Researcher: The target is tRNA dimethylallyltransferase from Candidatus Saccharibacteria, possibly just one domain of it: MLEKPVIVIVGPTASGKTGAAIDLAKRISGEIISADSRTIFKGMDIGTAKPTKDECKKIVHYGFDLVEPDERFTVYDWKKYAEEKIDEIRSRGNYPIVVGGTGLYVDALIFDYQFGENKKDCKDRKKMRDGYLVYGIKWESEELRTRIIQREQKMFENPELVQETKRLAHRYDWSLQSMRSNVYQFIWKMINGEISQGEAITLGALDDYHLAKRQMTWFKRNPEIKWCNLESVVDKIIEDLGLKIIK

The starting design is a 91-residue minibinder: MSLKDYEVTLESEDGKKIKAKFDDDDELFYTSLDDLPDGEYTLSIDSDDPDPQSKVEIKDGDAEITEQKKAVQQPVDVDKKKNRLRVLVEL

Predicted complex (target, then binder):
């Protein structure tokens, strides 16, 4: 009779939210659903910071590699996908853990957005669904900037990043939003000799910092989010679930 | 790059267009509610999305989306301290 709650972990890019979700999943037998509008694209792996197989640590992840970069995938499509996976995860007796920075995806799920041209349907999505627990990972702006820069530098150390970018550029047009809204545009300029690697890193990190600010602006509007530091969020969730597991 | 290069407009029922300003600190678009008499507006962004419009009702200093299509990703709210309509954009 008691259905397992859906646990939602939000935070800006580079906040450590994915690592926290993996740690939680290992401790409570969870499976992860990514709420990230960049990692849905097949072939955009390194530049979108998808966790590697090793980083996933055998935890099941959903929400990656759903569509090609030139295919449309809307918030309606994501909500439907996420709800299906929540049901599947619960049927296995595991905790559904939604983790991501895409505020519209998260809000569509936790407030049960209804889609259509009916004005009344649009107006009624102010109450959070029962059975959802929502946590956010907070960072001071300068600390988050440092984390973003360090992640960008590490990304450019991966020798496969250039090859990934070349494959994307040979298949897809730069007019696509998926191609322009990620670091690949700067890597392509670097490959063509238009900018240095240092410049590409700087531009990519600046883009990610703009993204992080948008994500925080979005989430700060939601008073239901329980804000935590990265190092305490997993223990807080376990406590709130009533699980008394010694760390 | 930054969303500031996008153009966000509100168009009243009688065809008046208002171009929203961009807030670099919060990464959102805004316009003064002083410039938005009560009524219904069509909210647009000049993105590659073929149907990037929403309907927004302004009434008594509040705002709400009154039409949300599957591809629409521009929620709104009101900053009452600054008397601003704010538009958040997800691309």
């Amino acid at each position: 009779m008691l259905e397992k709650p859906v646990i939602v972990i939000v935070g800006p890019t580079a906040s450590g939210k994915t690592g926290a979700a993996i740690d939680l999943a290992k401790r409570i037998s969870g499976e992860i659903i990514s709420a990230d509008s960049r990692t849905i694209f097949k072939g955009m792996d390194i530049g979108t910071a998808k966790p590697t197989k090793d980083e996933c640590k055998k935890i099941v992840h959903y929400g990656f590699d759903l569509v090609e970069p030139d295919e449309r995938f809307t918030v309606y499509d994501w909500k439907k996908y996420a709800e299906e996976k929540i049901d599947e995860i619960r049927s296995r007796g595991n905790y559904p853990i939604v983790v991501g920075g895409t505020g519209l995806y998260v809000d569509a799920l936790i407030f049960d957005y209804q889609f259509g041209e009916n004005k009344k349907d649009c107006k009624d999505r102010k109450k959070m669904r029962d059975g959802y627990l929502v946590y956010g990972i907070k960072w001071e702006s300068e600390e988050l900037r440092t984390r973003i820069i360090q992640r960008e530098q590490k990304m450019f150390e991966n020798p496969e990043l250039v090859q990934e970018t070349k494959r994307l550029a040979h298949r897809y047009d730069w007019s696509l939003q998926s191609m322009r809204s990620n670091v690949y545009q700067f890597i392509w300029k670097m490959i063509n000799g238009e900018i240095s690697q240092g410049e590409a890193i700087t531009l990519g990190a600046l883009d990610d910092y703009h993204l992080a600010k948008r994500q925080m602006t979005w989430f700060k509007r939601n008073p239901e989010i329980k804000w935590c530091n990265l190092e305490s969020v997993v223990d807080k969730i376990i406590e709130d679930l009533g699980l008394k597991i010694i760390k | 790059m930054s969303l500031k290069d996008y153009e966000v407009t509100l168009e009243s029922e009688d065809g008046k267009k208002i171009k929203a300003k961009f807030d670099d600190d919060d990464e959102l678009f805004y316009t003064s509610l002083d410039d938005l008499p009560d009524g219904e507006y069509t909210l647009s962004i000049d993105s590659d999305d073929p149907d990037p419009q929403s309907k927004v009702e302004i009434k008594d200093g509040d705002a709400e989306i009154t039409e949300q299509k599957k591809a629409v990703q521009q929620p709104v709210d009101v900053d009452k301290k600054k008397n601003r309509l704010r538009v958040l954009v997800e691309l």

Where does it sit?

Modeller: It lies against a basic helix of the target bearing His210, Lys213, Arg214, Thr217, Trp218 and Arg221. It also reaches the target's Leu104 and the loop around Gly116. All structures and effects on binding here are computed, not measured.

Researcher: The first variant changes the binder's Lys69 to Arg. The lysine only grazes the target's Phe115.

Modeller: Predicted affinity is essentially unchanged, so the starting design remains the current lead. Arginine keeps both the charge and the faint contact.

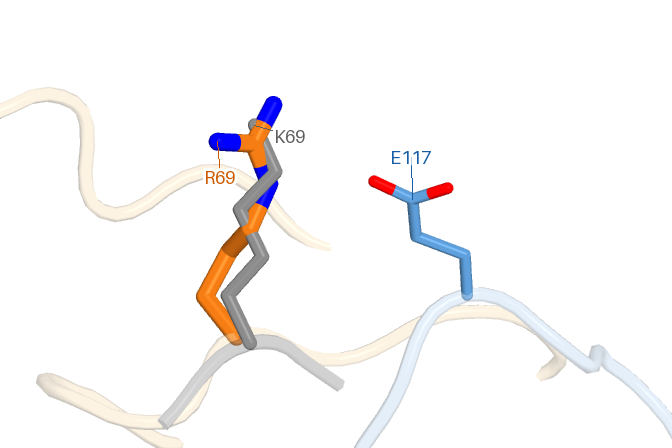
Lys69 to Arg near the target's Glu117, with the old side chain gray, the new one orange and target residues blue. These views use one predicted model apiece and draw its polar contacts as dashes; a bond that most other predictions lack is treated as absent in the text.

Researcher: What about Glu64 to Asp, Ala71 to Glu and Glu90 to Met together? On the target, Glu64 rests against Lys123, Ala71 brushes Arg72 and Thr74, and Glu90 hydrogen-bonds to Ser37 while contacting Thr102 and Leu104.

Modeller: Predicted affinity falls sharply, and the variant is dropped. It has no reliable docked position, so there are no new contacts to read. Methionine cannot reproduce the glutamate's polar interactions, but any of the three substitutions could be responsible.

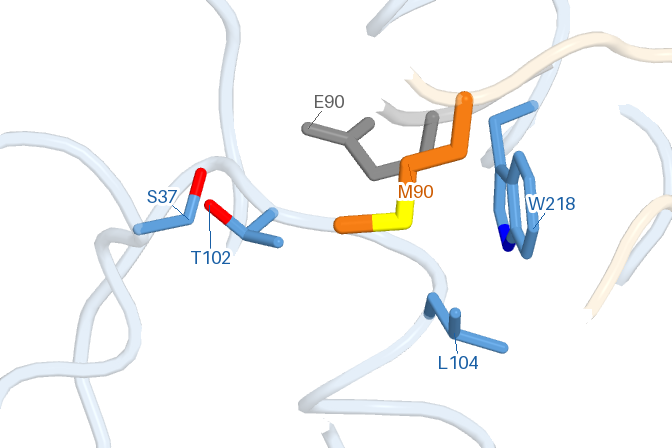
Glu90 to Met, with the target's Ser37, Thr102, Leu104 and Trp218.

Researcher: And Pro75 to Asp? The proline sits in a binder strand, against the target's Trp218.

Modeller: That brings a large rise in predicted affinity and becomes the current lead. Aspartate still touches Trp218, and now contacts the target's Arg221 and forms salt bridges with it and Arg125. The likely gain is a negative charge within reach of arginines that proline could not pair with.

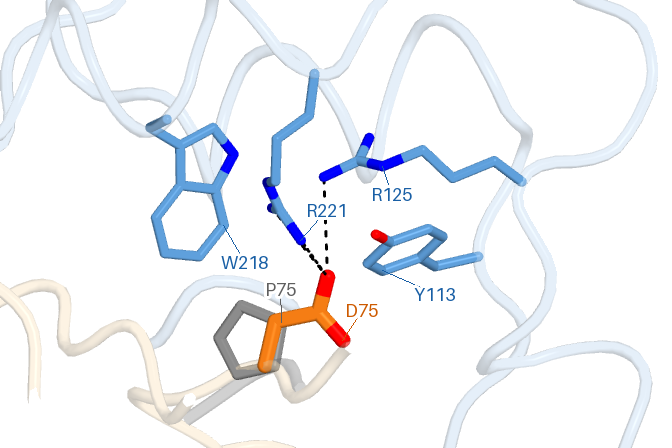
Pro75 to Asp, with the target's Tyr113, Arg125, Trp218 and Arg221.

Researcher: Take Asp26 to Glu, Glu27 to Asn and Asp77 to Glu. Asp26's backbone hydrogen-bonds to the target's Thr217. Glu27 hydrogen-bonds to the target's His210 and pairs with Lys213 and Arg214, while Asp77 pairs with Arg221.

Modeller: The lead stays, because predicted affinity falls steeply and the binder cannot be placed with confidence. Asparagine at 27 is shorter and uncharged, so lost salt bridges are a plausible cause, though the other substitutions may contribute.

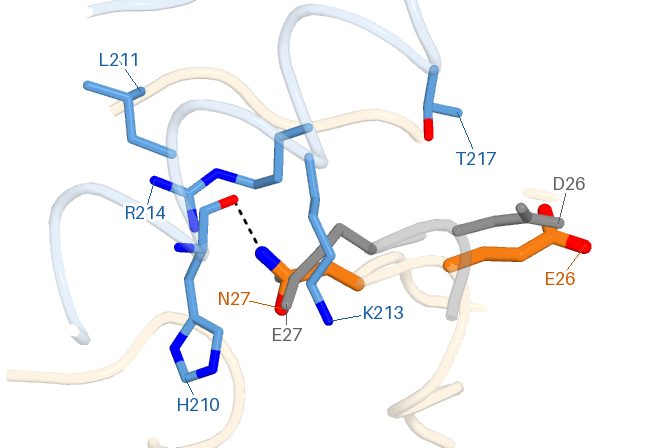
Glu27 to Asn and Asp26 to Glu, with the target's His210, Lys213, Arg214 and Thr217.

Researcher: How do Ser12 to Asp and Ala71 to Glu fare? Ser12 has no lasting contact with the target, and Ala71 just brushes its Arg72 and Thr74.

Modeller: Predicted affinity rises, and both are carried forward. Glu71 settles against those two residues and forms a salt bridge with Arg72, and the binder's Gln68 gains a hydrogen bond to the target's Lys123. Asp12 makes no steady contact, so Glu71 is the likelier contributor, though it is not isolated. It also appeared in an earlier losing variant, which shows how companions can obscure a substitution's effect.

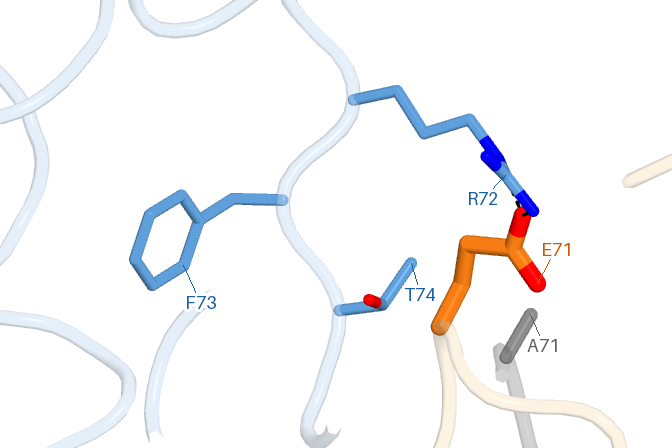
Ala71 to Glu, with the target's Arg72, Phe73 and Thr74.

Researcher: Consider Leu88 to Phe with Glu90 to Thr. Leu88 lies against the target's Thr217, Trp218 and Arg221. In this lead, Glu90 pairs with the target's Arg38 and Arg214 and touches Leu211.

Modeller: Here predicted affinity falls, and neither is kept. Phe88 finds only the neighbours leucine had, while Thr90 touches the target's Leu104 and makes no salt bridges. The binder shifts, losing hydrogen bonds from its Gln68 and Lys70. Either the added bulk or the missing charge could be the cause.

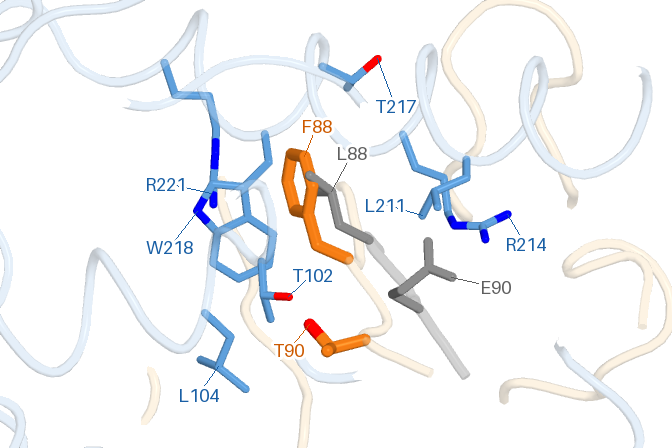
Leu88 to Phe and Glu90 to Thr, with the target's Leu104, Leu211, Arg214, Thr217, Trp218 and Arg221.

Researcher: What of Glu27 to Arg with Leu88 to Gln? Glu27 holds the target's His210 and Arg214 and lies along Lys213, and Leu88 covers Thr217, Trp218 and Arg221.

Modeller: The pair is set aside after a large fall in predicted affinity. Arg27 touches the same residues but loses the hydrogen bond and salt bridge, putting positive charge on a positive patch. Gln88 keeps its neighbours and adds a hydrogen bond to the backbone of Trp218, and the binder repositions. Charge reversal seems the likelier problem, though leucine's hydrophobic surface is lost too.

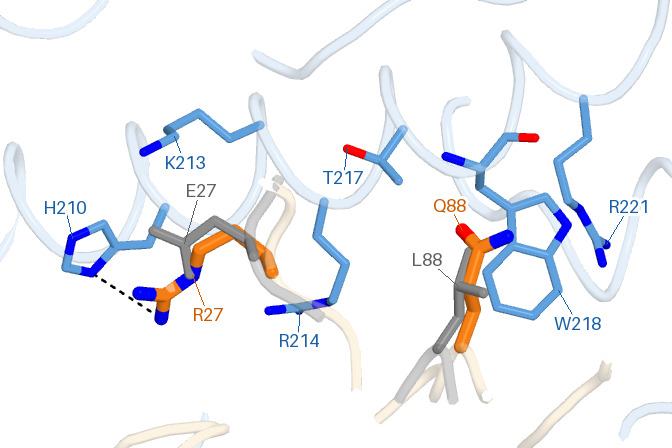
Glu27 to Arg and Leu88 to Gln, with the target's His210, Lys213, Arg214, Thr217, Trp218 and Arg221.

Researcher: Then Gln73 to Arg? The glutamine nestles against the target's Thr102, Leu104 and Trp218, hydrogen-bonding to the backbone of Gly103 and Leu104.

Modeller: Predicted affinity holds about level, and the lead stands. Arginine only skims the target's Leu104 and Gln177. The binder moves, and its Gln68 trades a bond to the target's Asp121 for one to Gly116. Such rearrangements may offset the lost contacts.

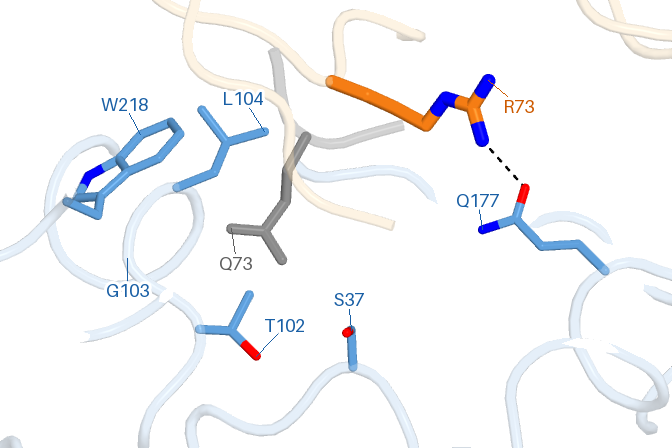
Gln73 to Arg, with the target's Thr102, Gly103, Leu104, Gln177 and Trp218.

Researcher: Now Glu57 to Lys and Asp77 to Glu. These form salt bridges with the target's Lys120 and Arg221, respectively.

Modeller: Predicted affinity falls a long way, so both are discarded. Lys57 has no steady partner, whereas Glu77 still pairs with Arg221. The binder shifts, and its Thr66 and Lys70 lose backbone hydrogen bonds. Reversing the charge facing Lys120 may be to blame, or the longer acid at 77 may push the binder out of place.

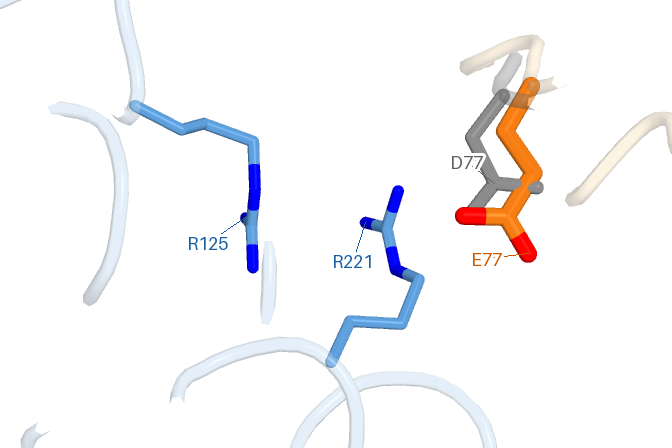
Asp77 to Glu, with the target's Arg125 and Arg221.

Researcher: What happens with Leu28 to His? This strand residue hardly touches the target's Thr217.

Modeller: Predicted affinity falls, and leucine stays. Histidine makes the same marginal contact, so the interface does not explain the result.

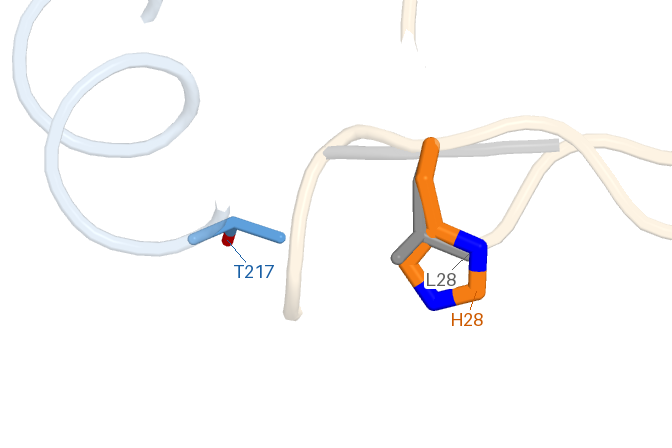
Leu28 to His, with the target's Thr217.

Researcher: Another variant combines Ile65 to Val, Gln68 to Arg and Leu91 to Ile. On the target, Ile65 grazes Lys123 and Leu91 rests on Gln177. Gln68 touches Phe115 and hydrogen-bonds to Lys123 and, through its backbone, Asp121.

Modeller: With these, predicted affinity rises, and all three enter the current lead. Arg68 lies against the target's Tyr113 and Phe115, hydrogen-bonds to the backbone of Gln114, pairs backbones with Gly116 and forms a salt bridge with Asp124. Val65 makes only faint contacts, and Ile91 stays on Gln177. As the binder shifts, its Lys69 pairs with the target's Glu117 and its Asp75 bonds to Tyr113, though Glu27 loses its bridge to Arg214. Arginine's long, charged side chain suits an aromatic and acidic patch, but the credit belongs to the set.

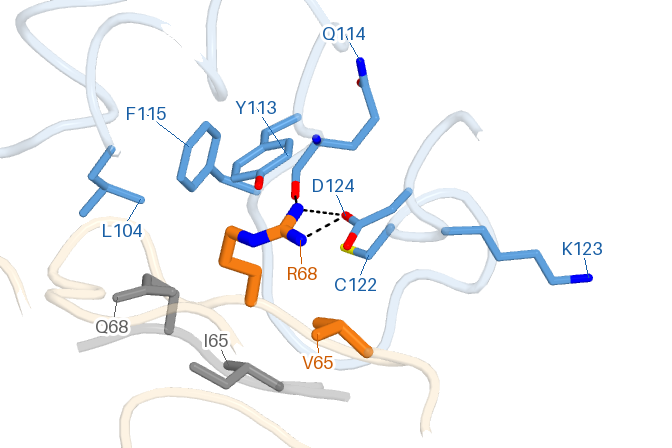
Gln68 to Arg and Ile65 to Val, with the target's Tyr113, Gln114, Phe115, Cys122, Lys123 and Asp124.

Researcher: How about Asp48 to Val, Lys69 to Arg and Glu71 to Arg? On the target, Asp48 skims Arg72 and Gln177, Lys69 pairs with Glu117, and Glu71 now just rests on Thr74.

Modeller: There is no real change in predicted affinity, and the lead is retained. Val48 grazes Gln177, Arg69 touches Glu117 without a salt bridge, and Arg71 contacts Thr74 and Arg72 despite the like charge. These loop positions seem tolerant in this lead, unless the effects cancel.

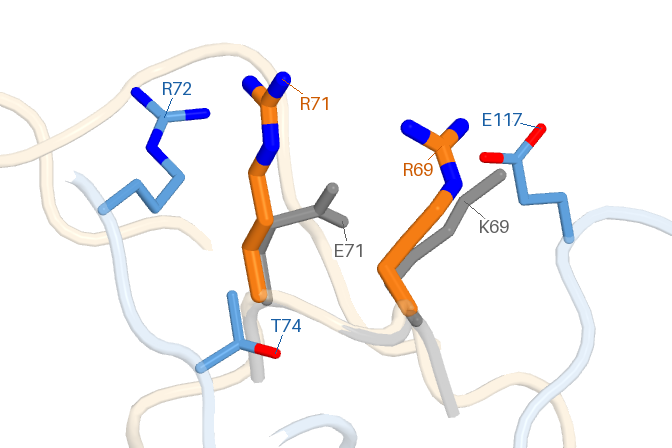
Glu71 to Arg and Lys69 to Arg, with the target's Arg72, Thr74 and Glu117.

Researcher: And Val65 to Leu with Leu88 to Phe? Val65 brushes the target's Cys122 and Asp124, and Leu88 still sits on Thr217, Trp218 and Arg221.

Modeller: A fall in predicted affinity leaves the lead in place. Leu65 has no steady contact, and Phe88 again adds no neighbours. The binder's Lys69 loses its salt bridge, while Glu27 regains one. Both variants with Phe88 lose ground, suggesting the ring fits less well, though it never appears alone.

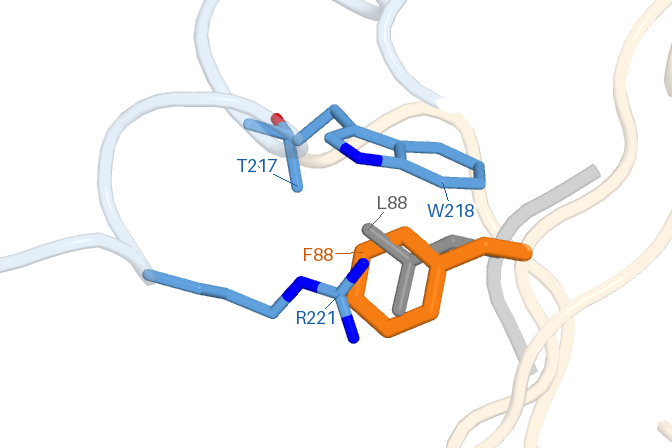
Leu88 to Phe, with the target's Thr217, Trp218 and Arg221.

Researcher: What does Asp48 to Gln do? The aspartate is only lightly in touch with the target's Arg72 and Gln177.

Modeller: Predicted affinity stays much the same, so it is not adopted. Glutamine skims the target's Gln177 and Arg180, and the binder's Pro50 and Glu71 gain contact with Arg72. Position 48 is probably too peripheral to matter much.

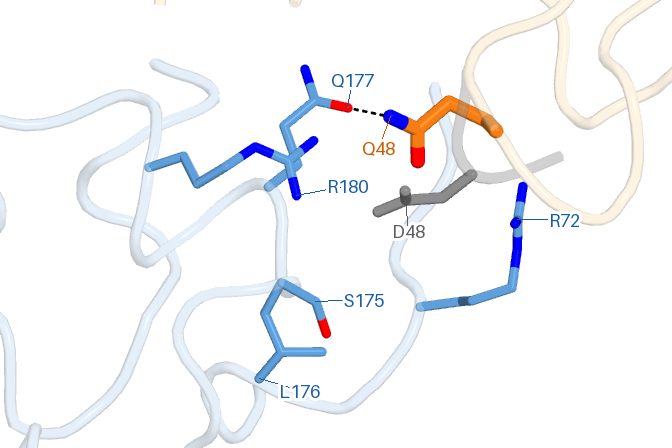
Asp48 to Gln, with the target's Arg72, Gln177 and Arg180.

Researcher: Take Lys69 to Asn, Val72 to Leu and Asp75 to Tyr. On the target, Lys69 pairs with Glu117, and Val72 grazes Val75, Leu104 and Phe115. Asp75 pairs with Arg221, bonds to Tyr113 and touches Trp218, though it lies near the acidic Asp107 and Asp124.

Modeller: Predicted affinity falls markedly, and none is kept. The binder's Leu72 now presses against Leu104, Tyr113 and Phe115, and its Tyr75 against Tyr113 and Trp218, while Asn69 only brushes Phe115. The extra packing apparently cannot replace two salt bridges and a hydrogen bond, which fits the earlier gain from Asp75 alone.

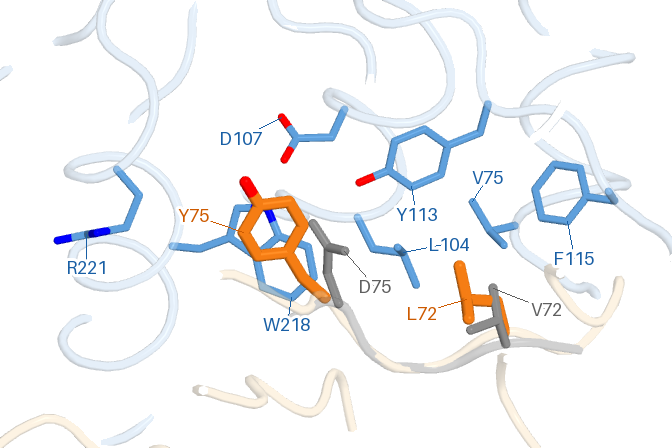
Asp75 to Tyr and Val72 to Leu, with the target's Leu104, Asp107, Tyr113, Phe115, Trp218 and Arg221.

Researcher: What about Leu28 to Met, Arg68 to Phe and Glu90 to Asp? On the target, Leu28 grazes Thr217, Arg68 engages Tyr113 through Gly116 plus Asp124, and Glu90 now lies against Thr102, Leu104 and Trp218.

Modeller: The lead holds, as predicted affinity falls heavily. Met28 remains marginal, and Asp90 pairs with the target's Arg38 and Arg214. Phe68 contacts Leu104, Tyr113, Phe115 and Asp121, with a backbone bond to the last, but lacks arginine's bonds to Gln114, Gly116 and Asp124. The binder shifts, and its Lys69, Lys70 and Asp75 lose polar contacts too. Losing that network is a plausible cause, though the substitutions are not separated.

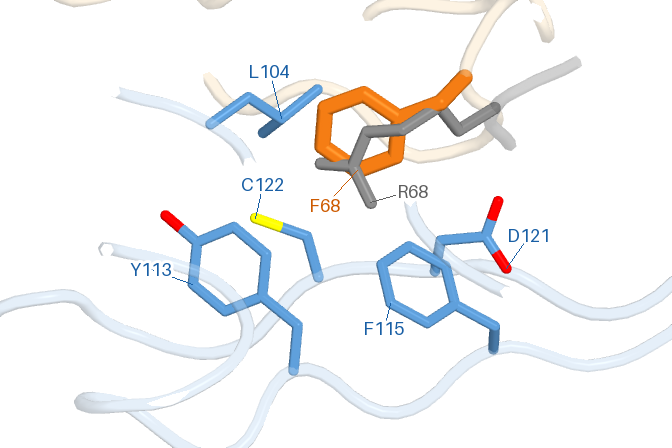
Arg68 to Phe, with the old binder laid onto the new pose and the target's Leu104, Tyr113, Phe115, Asp121 and Cys122.

Researcher: Which design is best overall?

Modeller: The current lead, with Ser12 to Asp, Ile65 to Val, Gln68 to Arg, Ala71 to Glu, Pro75 to Asp and Leu91 to Ile. Its predicted affinity is far above the starting design's, and its interface is modelled with confidence.

Its sequence is: MSLKDYEVTLEDEDGKKIKAKFDDDDELFYTSLDDLPDGEYTLSIDSDDPDPQSKVEIKDGDAEVTERKKEVQQDVDVDKKKNRLRVLVEI

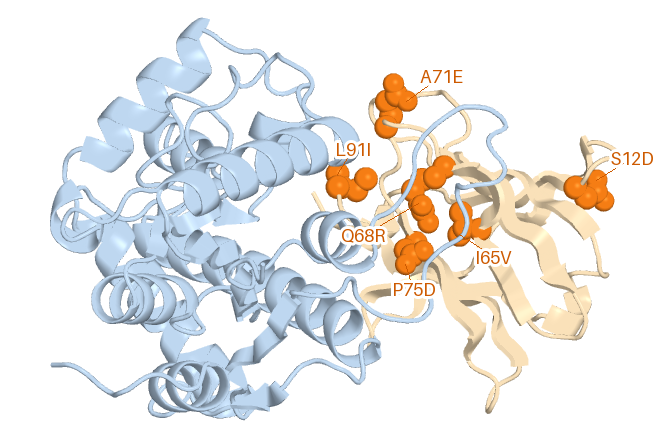
The whole final complex, with the target pale blue, the binder pale orange and the side chains that differ from the start as orange spheres.

Researcher: So what does this target want from a binder?

Modeller: The predictions favor acids facing its basic helix: the binder's Asp75 and Asp77 at Arg221, and Glu27 at His210, Lys213 and Arg214. Asp75 has the clearest support, since it helps as a single substitution. They also favor leucine at 88 against the target's Trp218, arginine at 68 spanning its Tyr113, Phe115 and Asp124, and glutamate at 90 near its Thr102 and Leu104. Binder positions 48, 69, 71 and 73 appear more forgiving.

The predictions argue against histidine at 28. On weaker evidence from combined substitutions, they also argue against removing or reversing the charges at 27 and 57, lengthening Asp77, replacing Glu90, or putting aromatic rings at 68, 75 or 88.